The target was an Imm33 domain-containing immunity protein from Acinetobacter.

Target sequence: MKSYQLSPTQIQTLVPHMGSCIASGMITVQGLKVAYMYREEAQSSDESGWVFLSGEEGDDYIEDPENLGFYEVNVIANYDADIIAYLNAPAGSHFARNEQGVFERIDFEAMDLE

Starting minibinder sequence: RRREIVIFIYREVFRVMKKDPETGSYELDPDNPEFDRVFNELAEYLARNRKKLGDELADFAASILERLYRRARRR

Structure prediction before any mutation:
């Protein structure tokens, strides 16, 4: 995550106090919009549980850990403000952007690890 | 399957990250006194779950964890 599309001076406070999230470098470095987002249970009060993806990530991209990162949720909201209306959804929620660019709830079964 | 593993590893090591106040991004903090313990515990967890993951995914997960550790510890 070396050359972000938005500089620190371009980040406005849109959603304070949401904590951290995971997001793809396709959003923060390449500037693509979020197409898939889901919320897992947070492990601490500092985490929101959100994961944001552009939908364009191939397996090779995701397999390089440099291509994912943790960010304040507010940072991702600056890249794609359409996520803001969904940020209070409960853990387990999954959304995908449809053909008209609107997020819709989708069903998804998470992988179990022990 | 691999993307889920990478996301899982990131979430498990978040507790030894710190925020860069200028960018709002987080980076691993090797100065955290729990840093080695968190990485060792995760490595043990992955080994314990090798049967569920399968050898290929377990090897992949271990490689991701090692890459993150070594990058954070570069001098």
């Amino acid at each position: 995550m070396k050359s972000y599309q938005l500089s620190p001076t371009q980040i406005q406070t849109l959603v304070p106090h949401m904590g951290s999230c995971i997001a793809s470098g396709m959003i923060t470095v390449q500037g693509l919009k979020v197409a898939y987002m889901y919320r897992e249970e947070a492990q601490s009060s500092d985490e929101s549980g959100w994961v944001f993806l552009s939908g364009e990530e191939g397996d090779d991209y995701i397999e390089d850990p440099e291509n994912l990162g943790f960010y304040e949720v507010n940072v991702i909201a600056n890249y794609d403000a359409d996520i803001i209306a969904y940020l209070n959804a409960p853990a387990g929620s999954h959304f995908a952007r449809n053909e008209q660019g609107v997020f819709e709830r989708i069903d998804f079964e998470a992988m179990d690890l022990e | 399957r691999r993307r889920e593993i990478v996301i899982f590893i990131y979430r498990e090591v978040f507790r030894v990250m710190k925020k860069d106040p200028e960018t709002g991004s987080y980076e691993l903090d090797p100065d955290n006194p729990e840093f080695d313990r968190v990485f060792n515990e995760l490595a043990e967890y992955l080994a314990r779950n090798r049967k569920k993951l399968g050898d290929e995914l377990a090897d992949f997960a271990a490689s991701i964890l090692e890459r993150l550790y070594r990058r954070a510890r570069r001098r």

All structures and binding outcomes described here were computed, and none has been checked by experiment.

The first design, R11M, was a predicted improvement on the starting binder. In the binder's first helix, R11 had formed salt bridges with target E40 and E47, hydrogen-bonded to the backbone of E41 and rested against I22 and E40. Methionine kept only the packing against E40, and binder N49 also lost its hydrogen bond to target E114. A gain despite these losses suggested that the site suited a nonpolar side chain, even with acidic residues nearby. This design became the current lead.

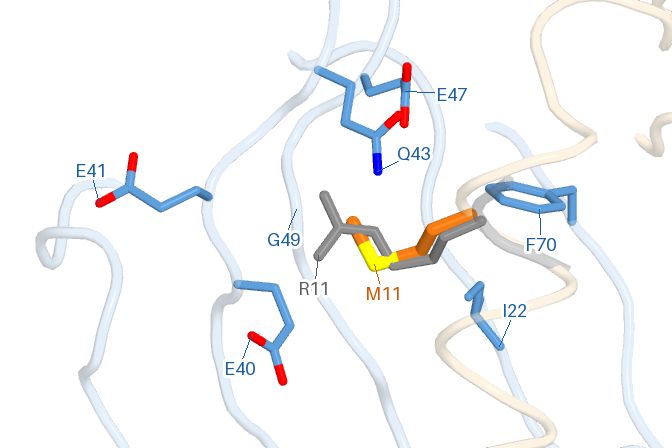
R11M near target I22, E40, E41 and E47, with the old side chain in gray, the new one in orange and target residues in blue. Dashes in these pictures mark polar contacts in a single prediction; some don't hold up in repeat predictions, and the text doesn't count them.

With R2M in place, the target was predicted to be engaged less well than by the current lead. Near the start of the first helix, methionine still lay against target E63 but could not reproduce arginine's salt bridge to it. That charge pairing appeared to be useful, and R2 was retained.

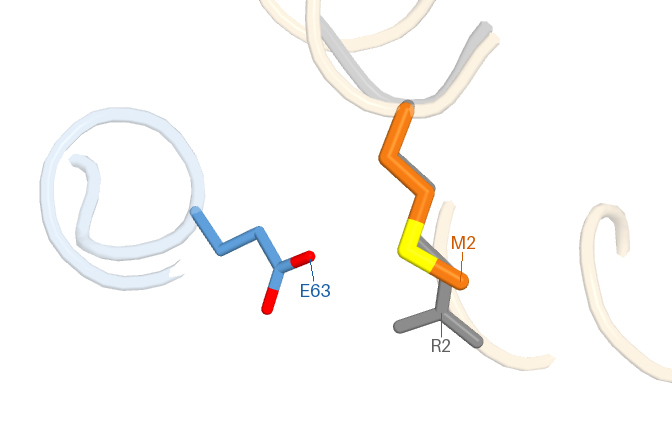
R2M beside target E63.

The L53M design was expected to bind about as tightly as the current lead. Leucine and methionine at this second-helix position both contacted target L113, which binder Y45 now reached as well. One nonpolar side chain seemed to serve as well as the other, and the edit was not carried forward.

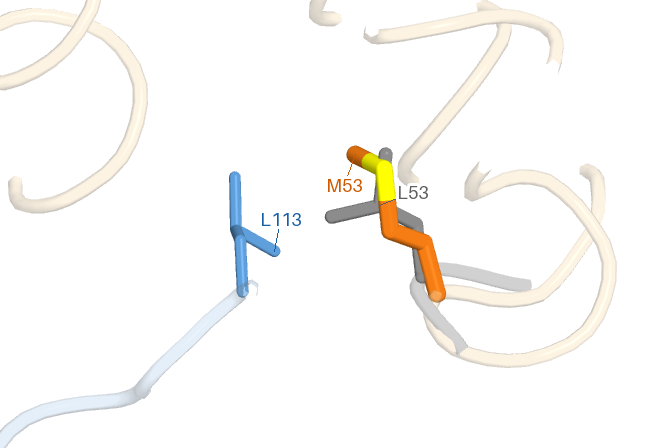
L53M beside target L113.

S25Y was a computed setback. Serine in the binder's second strand had touched target Y71, whereas tyrosine extended to Y4 and V75 as well, and binder M11 gained contact with target I22. The broader packing did not explain the poorer result, and serine was kept.

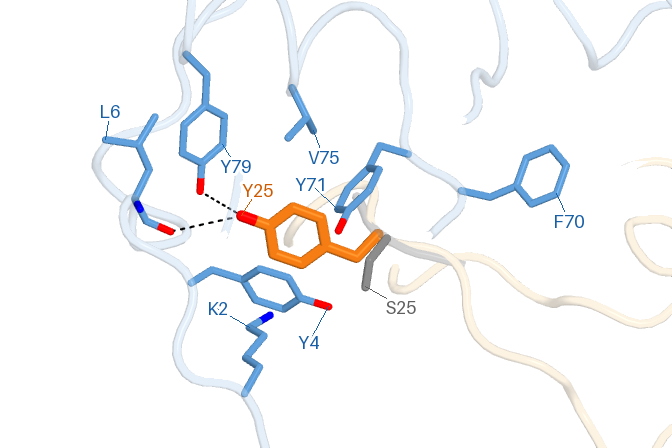
S25Y among target Y4, Y71 and V75.

The F14L form of the binder was predicted to grip the target far less tightly. Leucine in the first helix met the same target residues as phenylalanine, namely S20, E47 and F70, although binder Y10 lost contact with target G69. A flat aromatic ring probably covered this surface, particularly F70, better than a smaller branched side chain could. The current lead stood.

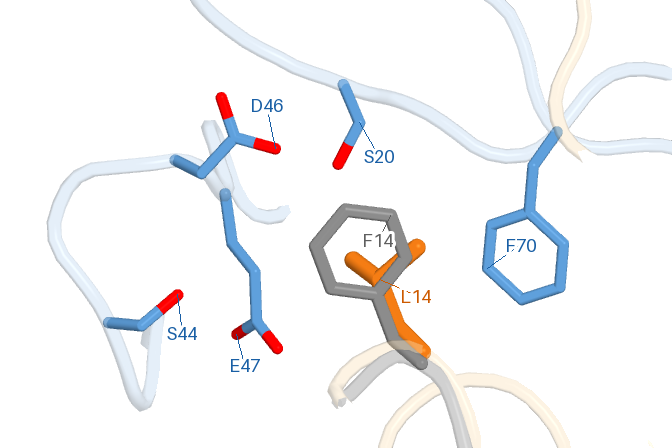
F14L facing target S20, E47 and F70.

F14N was modelled as a large regression from the current lead. Asparagine formed hydrogen bonds with target S20 and E47 and remained against E47 and F70, while binder Y10 again lost contact with target G69. The new polar bonds apparently could not compensate for the missing ring, so F14 stayed.

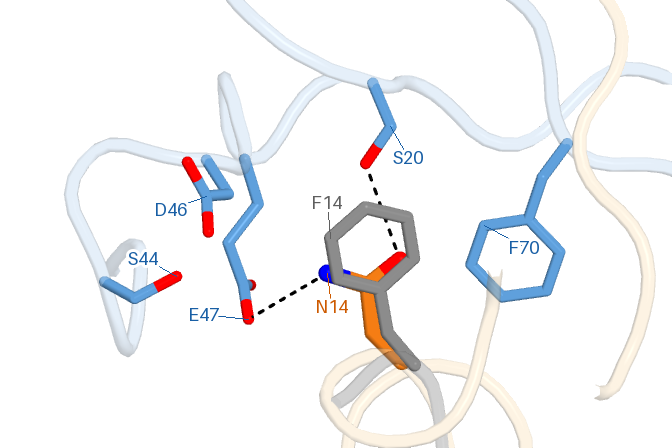
F14N with target S20, E47 and F70.

With M11F in place, predicted engagement of the target was better than with the current lead. Methionine had rested only on target E40, but phenylalanine also reached I22, G49, V51 and F70. Although binder I7 gave up its contact with target I22, the ring seemed to fill a largely hydrophobic patch that methionine had left mostly unused. This design became the current lead.

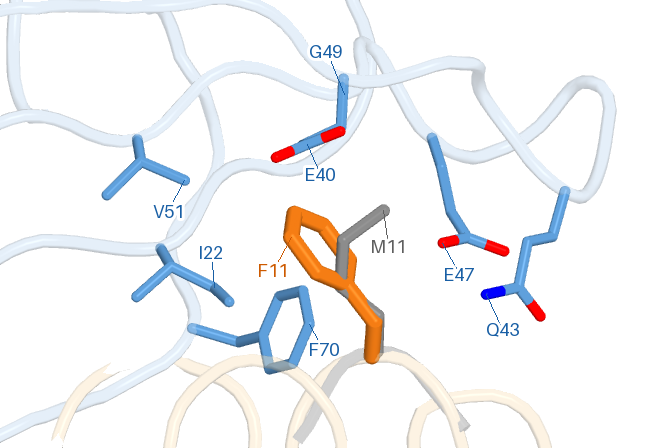
M11F among target I22, E40, G49, V51 and F70.

F14Y amounted to a neutral change in predicted binding. Tyrosine preserved the ring's contacts with target S20, E47 and F70, reached D46, and added hydrogen bonds to S20 and D46. Its tolerance supported a need for an aromatic side chain here, while the hydroxyl brought no evident net benefit. The edit was not adopted.

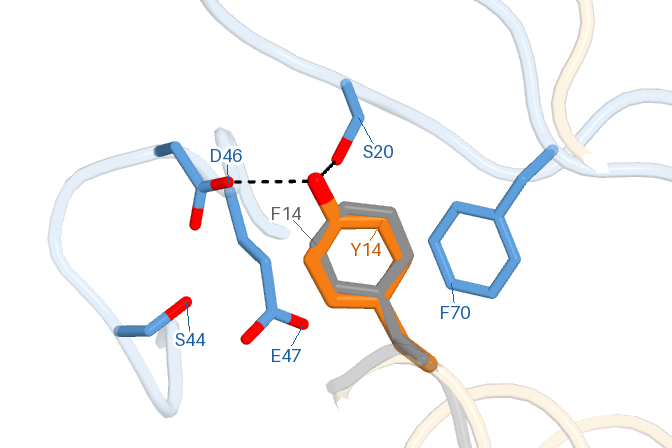
F14Y near target S20, D46, E47 and F70.

The F14M/I64L design was predicted to bind much more loosely than the current lead. Methionine still touched target S20, E47 and F70, and leucine in the third helix still touched target P65. Elsewhere, some contacts formed, but binder F11 parted from target F70, and binder Y10 and E12 lost hydrogen bonds to target L68 and Q43, respectively. Removal of the ring was the likelier cause, given the earlier results at position 14, although neither edit was tested alone. Both were dropped.

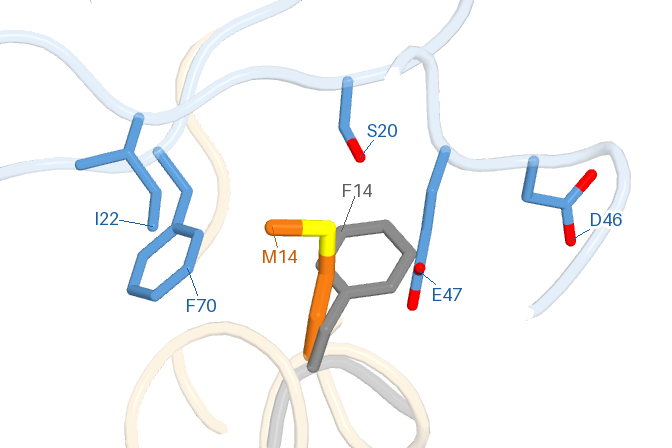
F14M beside target S20, E47 and F70.

The Y26F form was expected to hold the target about as tightly as the current lead. In the second strand, either ring lay against target S20, F70, Y71 and E72, and the backbone hydrogen bond to F70 persisted. The tyrosine hydroxyl therefore appeared dispensable, but removing it offered no advantage and Y26 remained.

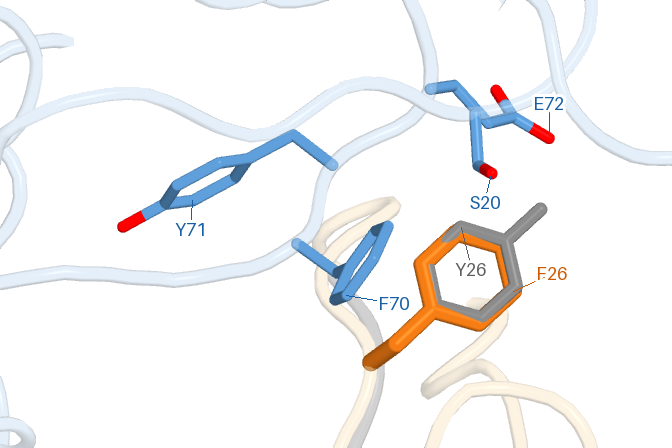
Y26F against target S20, F70, Y71 and E72.

E12I was a predicted regression from the current lead. Glutamate in the first helix had hydrogen-bonded to target Q43, whereas isoleucine found no lasting partner on the target. The cost could have come from the lost bond or from placing a hydrophobic, beta-branched residue where the target did not bury it. The edit was discarded.

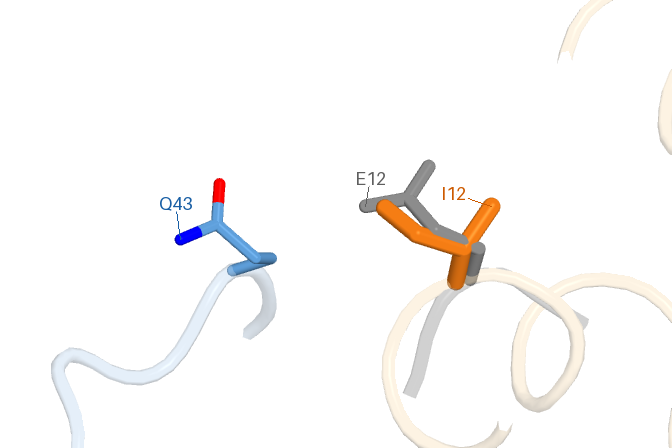
E12I near target Q43.

With Y10I in place, the modelled binder engaged the target about as well as the current lead. Tyrosine in the first helix had contacted target P65, L68, G69 and F70 and hydrogen-bonded to the backbone of P65 and L68. Isoleucine gave up those bonds and the G69 contact but reached target I22. Binder R2 and R3 also lost polar links to target E63 and E57, respectively. Nonpolar packing may have offset these losses, and the current lead was unchanged.

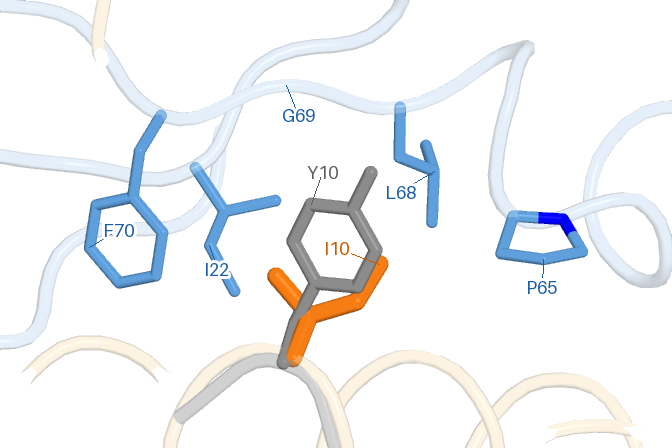
Y10I among target I22, P65, L68, G69 and F70.

The K52V design was computed to bind much like the current lead. Lysine in the second helix had only grazed target E114, and valine made no persistent contact. Binder F8 and L53 also separated from target L113 without evident cost, suggesting that the target's C-terminal tail contributed little. K52 was kept.

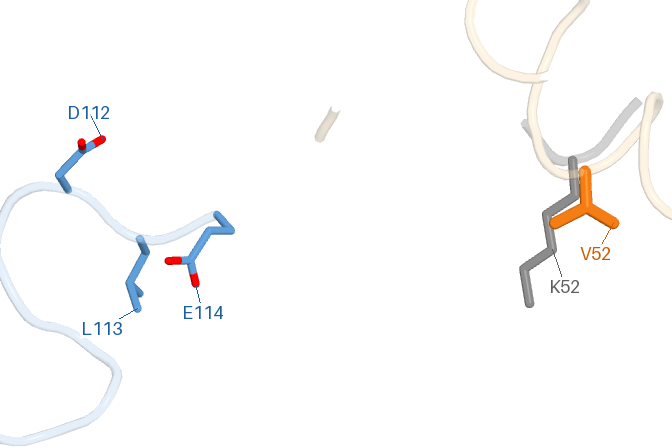
K52V near target D112, L113 and E114.

F11R/Y26F was a large predicted setback. Arginine recovered its salt bridges with target E40 and E47 and its hydrogen bond to the E41 backbone, but abandoned G49, V51 and F70. Binder F26 retained the contacts of tyrosine. Because Y26F alone had been neutral on the same lead, the loss pointed to F11R and reinforced the inference that hydrophobic filling outweighed charge pairing at position 11. Neither edit was kept.

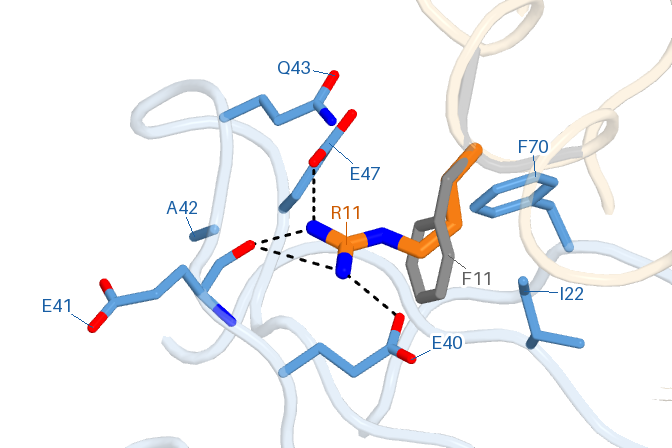
F11R with target I22, E40, E41, E47 and F70.

The E12S form was predicted to grip the target about as firmly as the current lead. Like isoleucine, serine lost the hydrogen bond to target Q43 and made no stable contact in its place. That bond thus seemed dispensable, and the E12I penalty more likely reflected isoleucine's shape or hydrophobicity at a position that tolerated a small polar residue. E12 remained.

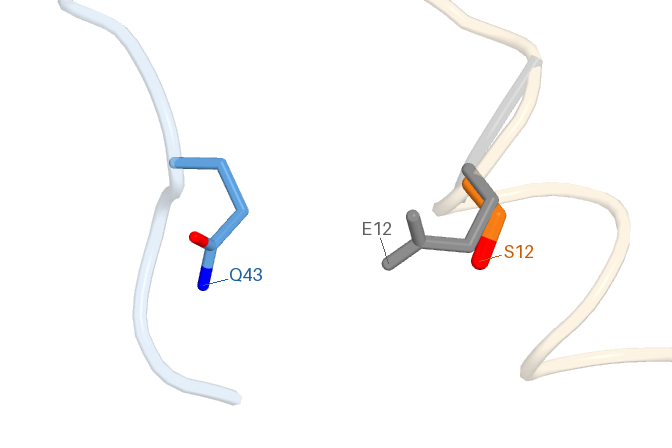
E12S near target Q43.

S25M/F60M produced essentially no computed change from the current lead. In the second strand, M25 added target Y4 to serine's contact with Y71, and in the third helix, M60 lay against target E63 as phenylalanine had. Binder E4, V6 and I7 gained packing, while binder Y10 and I64 lost contact with target P65. The edits may each have been neutral or may have cancelled out, and neither was carried forward.

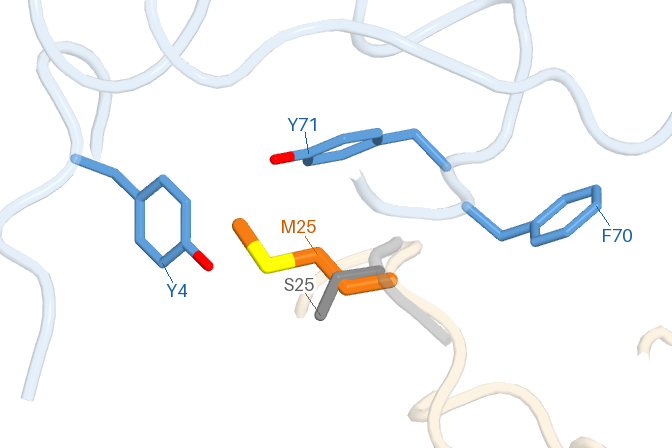
S25M beside target Y4, F70 and Y71.

With R1S/Y10L in place, the target was predicted to be engaged better than by the current lead. Neither arginine nor serine at the binder's N-terminus made a sustained contact. Leucine at position 10 shed tyrosine's hydrogen bonds and touched only target L68, while binder I7 regained target I22 and binder R67 lost its packing against target P65. Leucine, which favors helices, may have helped seat the first helix on this nonpolar surface. However, the contacts did not clearly explain the gain, and neither edit could be credited alone. Both entered the current lead.

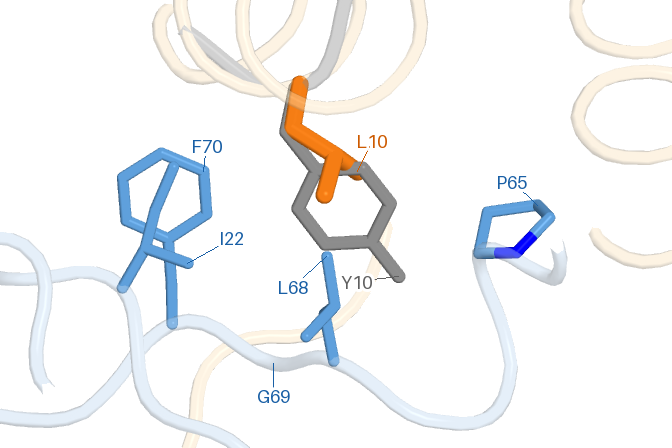
Y10L among target I22, P65, L68, G69 and F70.

F14Y/Y26F was a neutral change in the predictions. Binder Y14 again added hydrogen bonds to target S20 and D46, and binder F26 preserved the packing and backbone pairing around target F70. Both positions remained aromatic, and the result agreed with those of the single edits on the previous lead. The pair was not adopted.

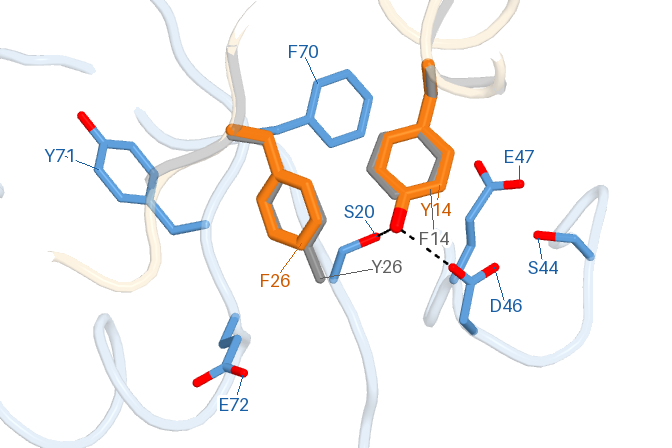
F14Y and Y26F with target S20, D46, E47, F70, Y71 and E72.

The F14L/I64L design was expected to bind far more loosely than the current lead. Binder L14 kept target E47 and F70 but lost S20, binder L64 stayed against target P65, and the salt bridge between binder R67 and target D64 disappeared. F14L alone had caused a large decline on an earlier lead, making the missing ring the probable cause, although a contribution from I64L could not be excluded. Both edits were rejected.

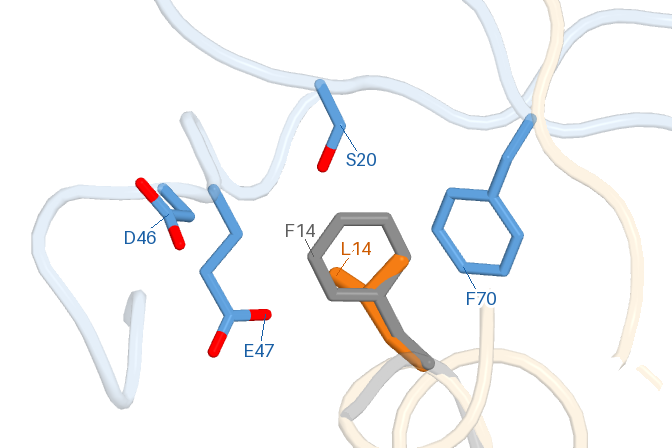
F14L near target S20, D46, E47 and F70.

The best design overall was R1S/Y10L/R11F, with position 11 having reached phenylalanine by way of methionine. It was predicted to bind far better than the starting binder, and its interface was modelled with confidence.

Final sequence: SRREIVIFILFEVFRVMKKDPETGSYELDPDNPEFDRVFNELAEYLARNRKKLGDELADFAASILERLYRRARRR

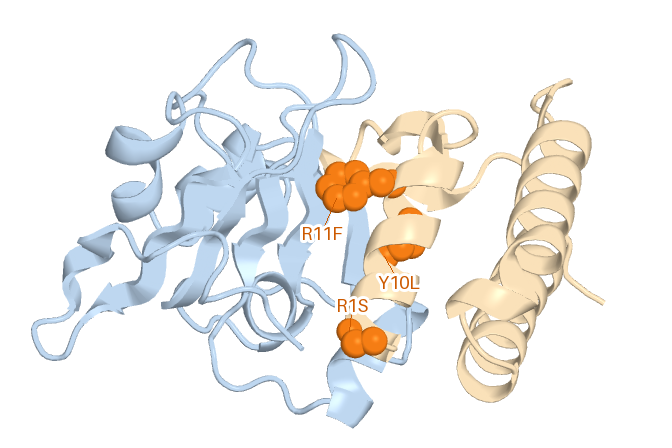
The whole final complex, with the target in pale blue, the binder in pale orange and the side chains that differ from the start as orange spheres.

Taken together, the predictions favored a binder that covered the surface around target I22, V51 and F70 with nonpolar side chains. Binder position 11 did best with phenylalanine, followed by methionine and then arginine, despite arginine's salt bridges. Position 14 needed an aromatic ring, either phenylalanine or tyrosine, against target S20, E47 and F70. Position 10 accepted an aliphatic residue, with leucine favored when accompanied by R1S. Position 26 accepted either tyrosine or phenylalanine, on a binder strand whose backbone paired with target F70 and E72.

Around this core, the predictions favored keeping binder R2 opposite target E63 and a polar residue at position 12, while edits facing the target's tail made little difference. The changes to avoid were removing the ring at binder position 11 or 14, giving up the charge at position 2, and introducing isoleucine at 12 or tyrosine at 25. At positions 11 and 14, added hydrogen bonds or salt bridges were no substitute for aromatic packing in the modelled interface.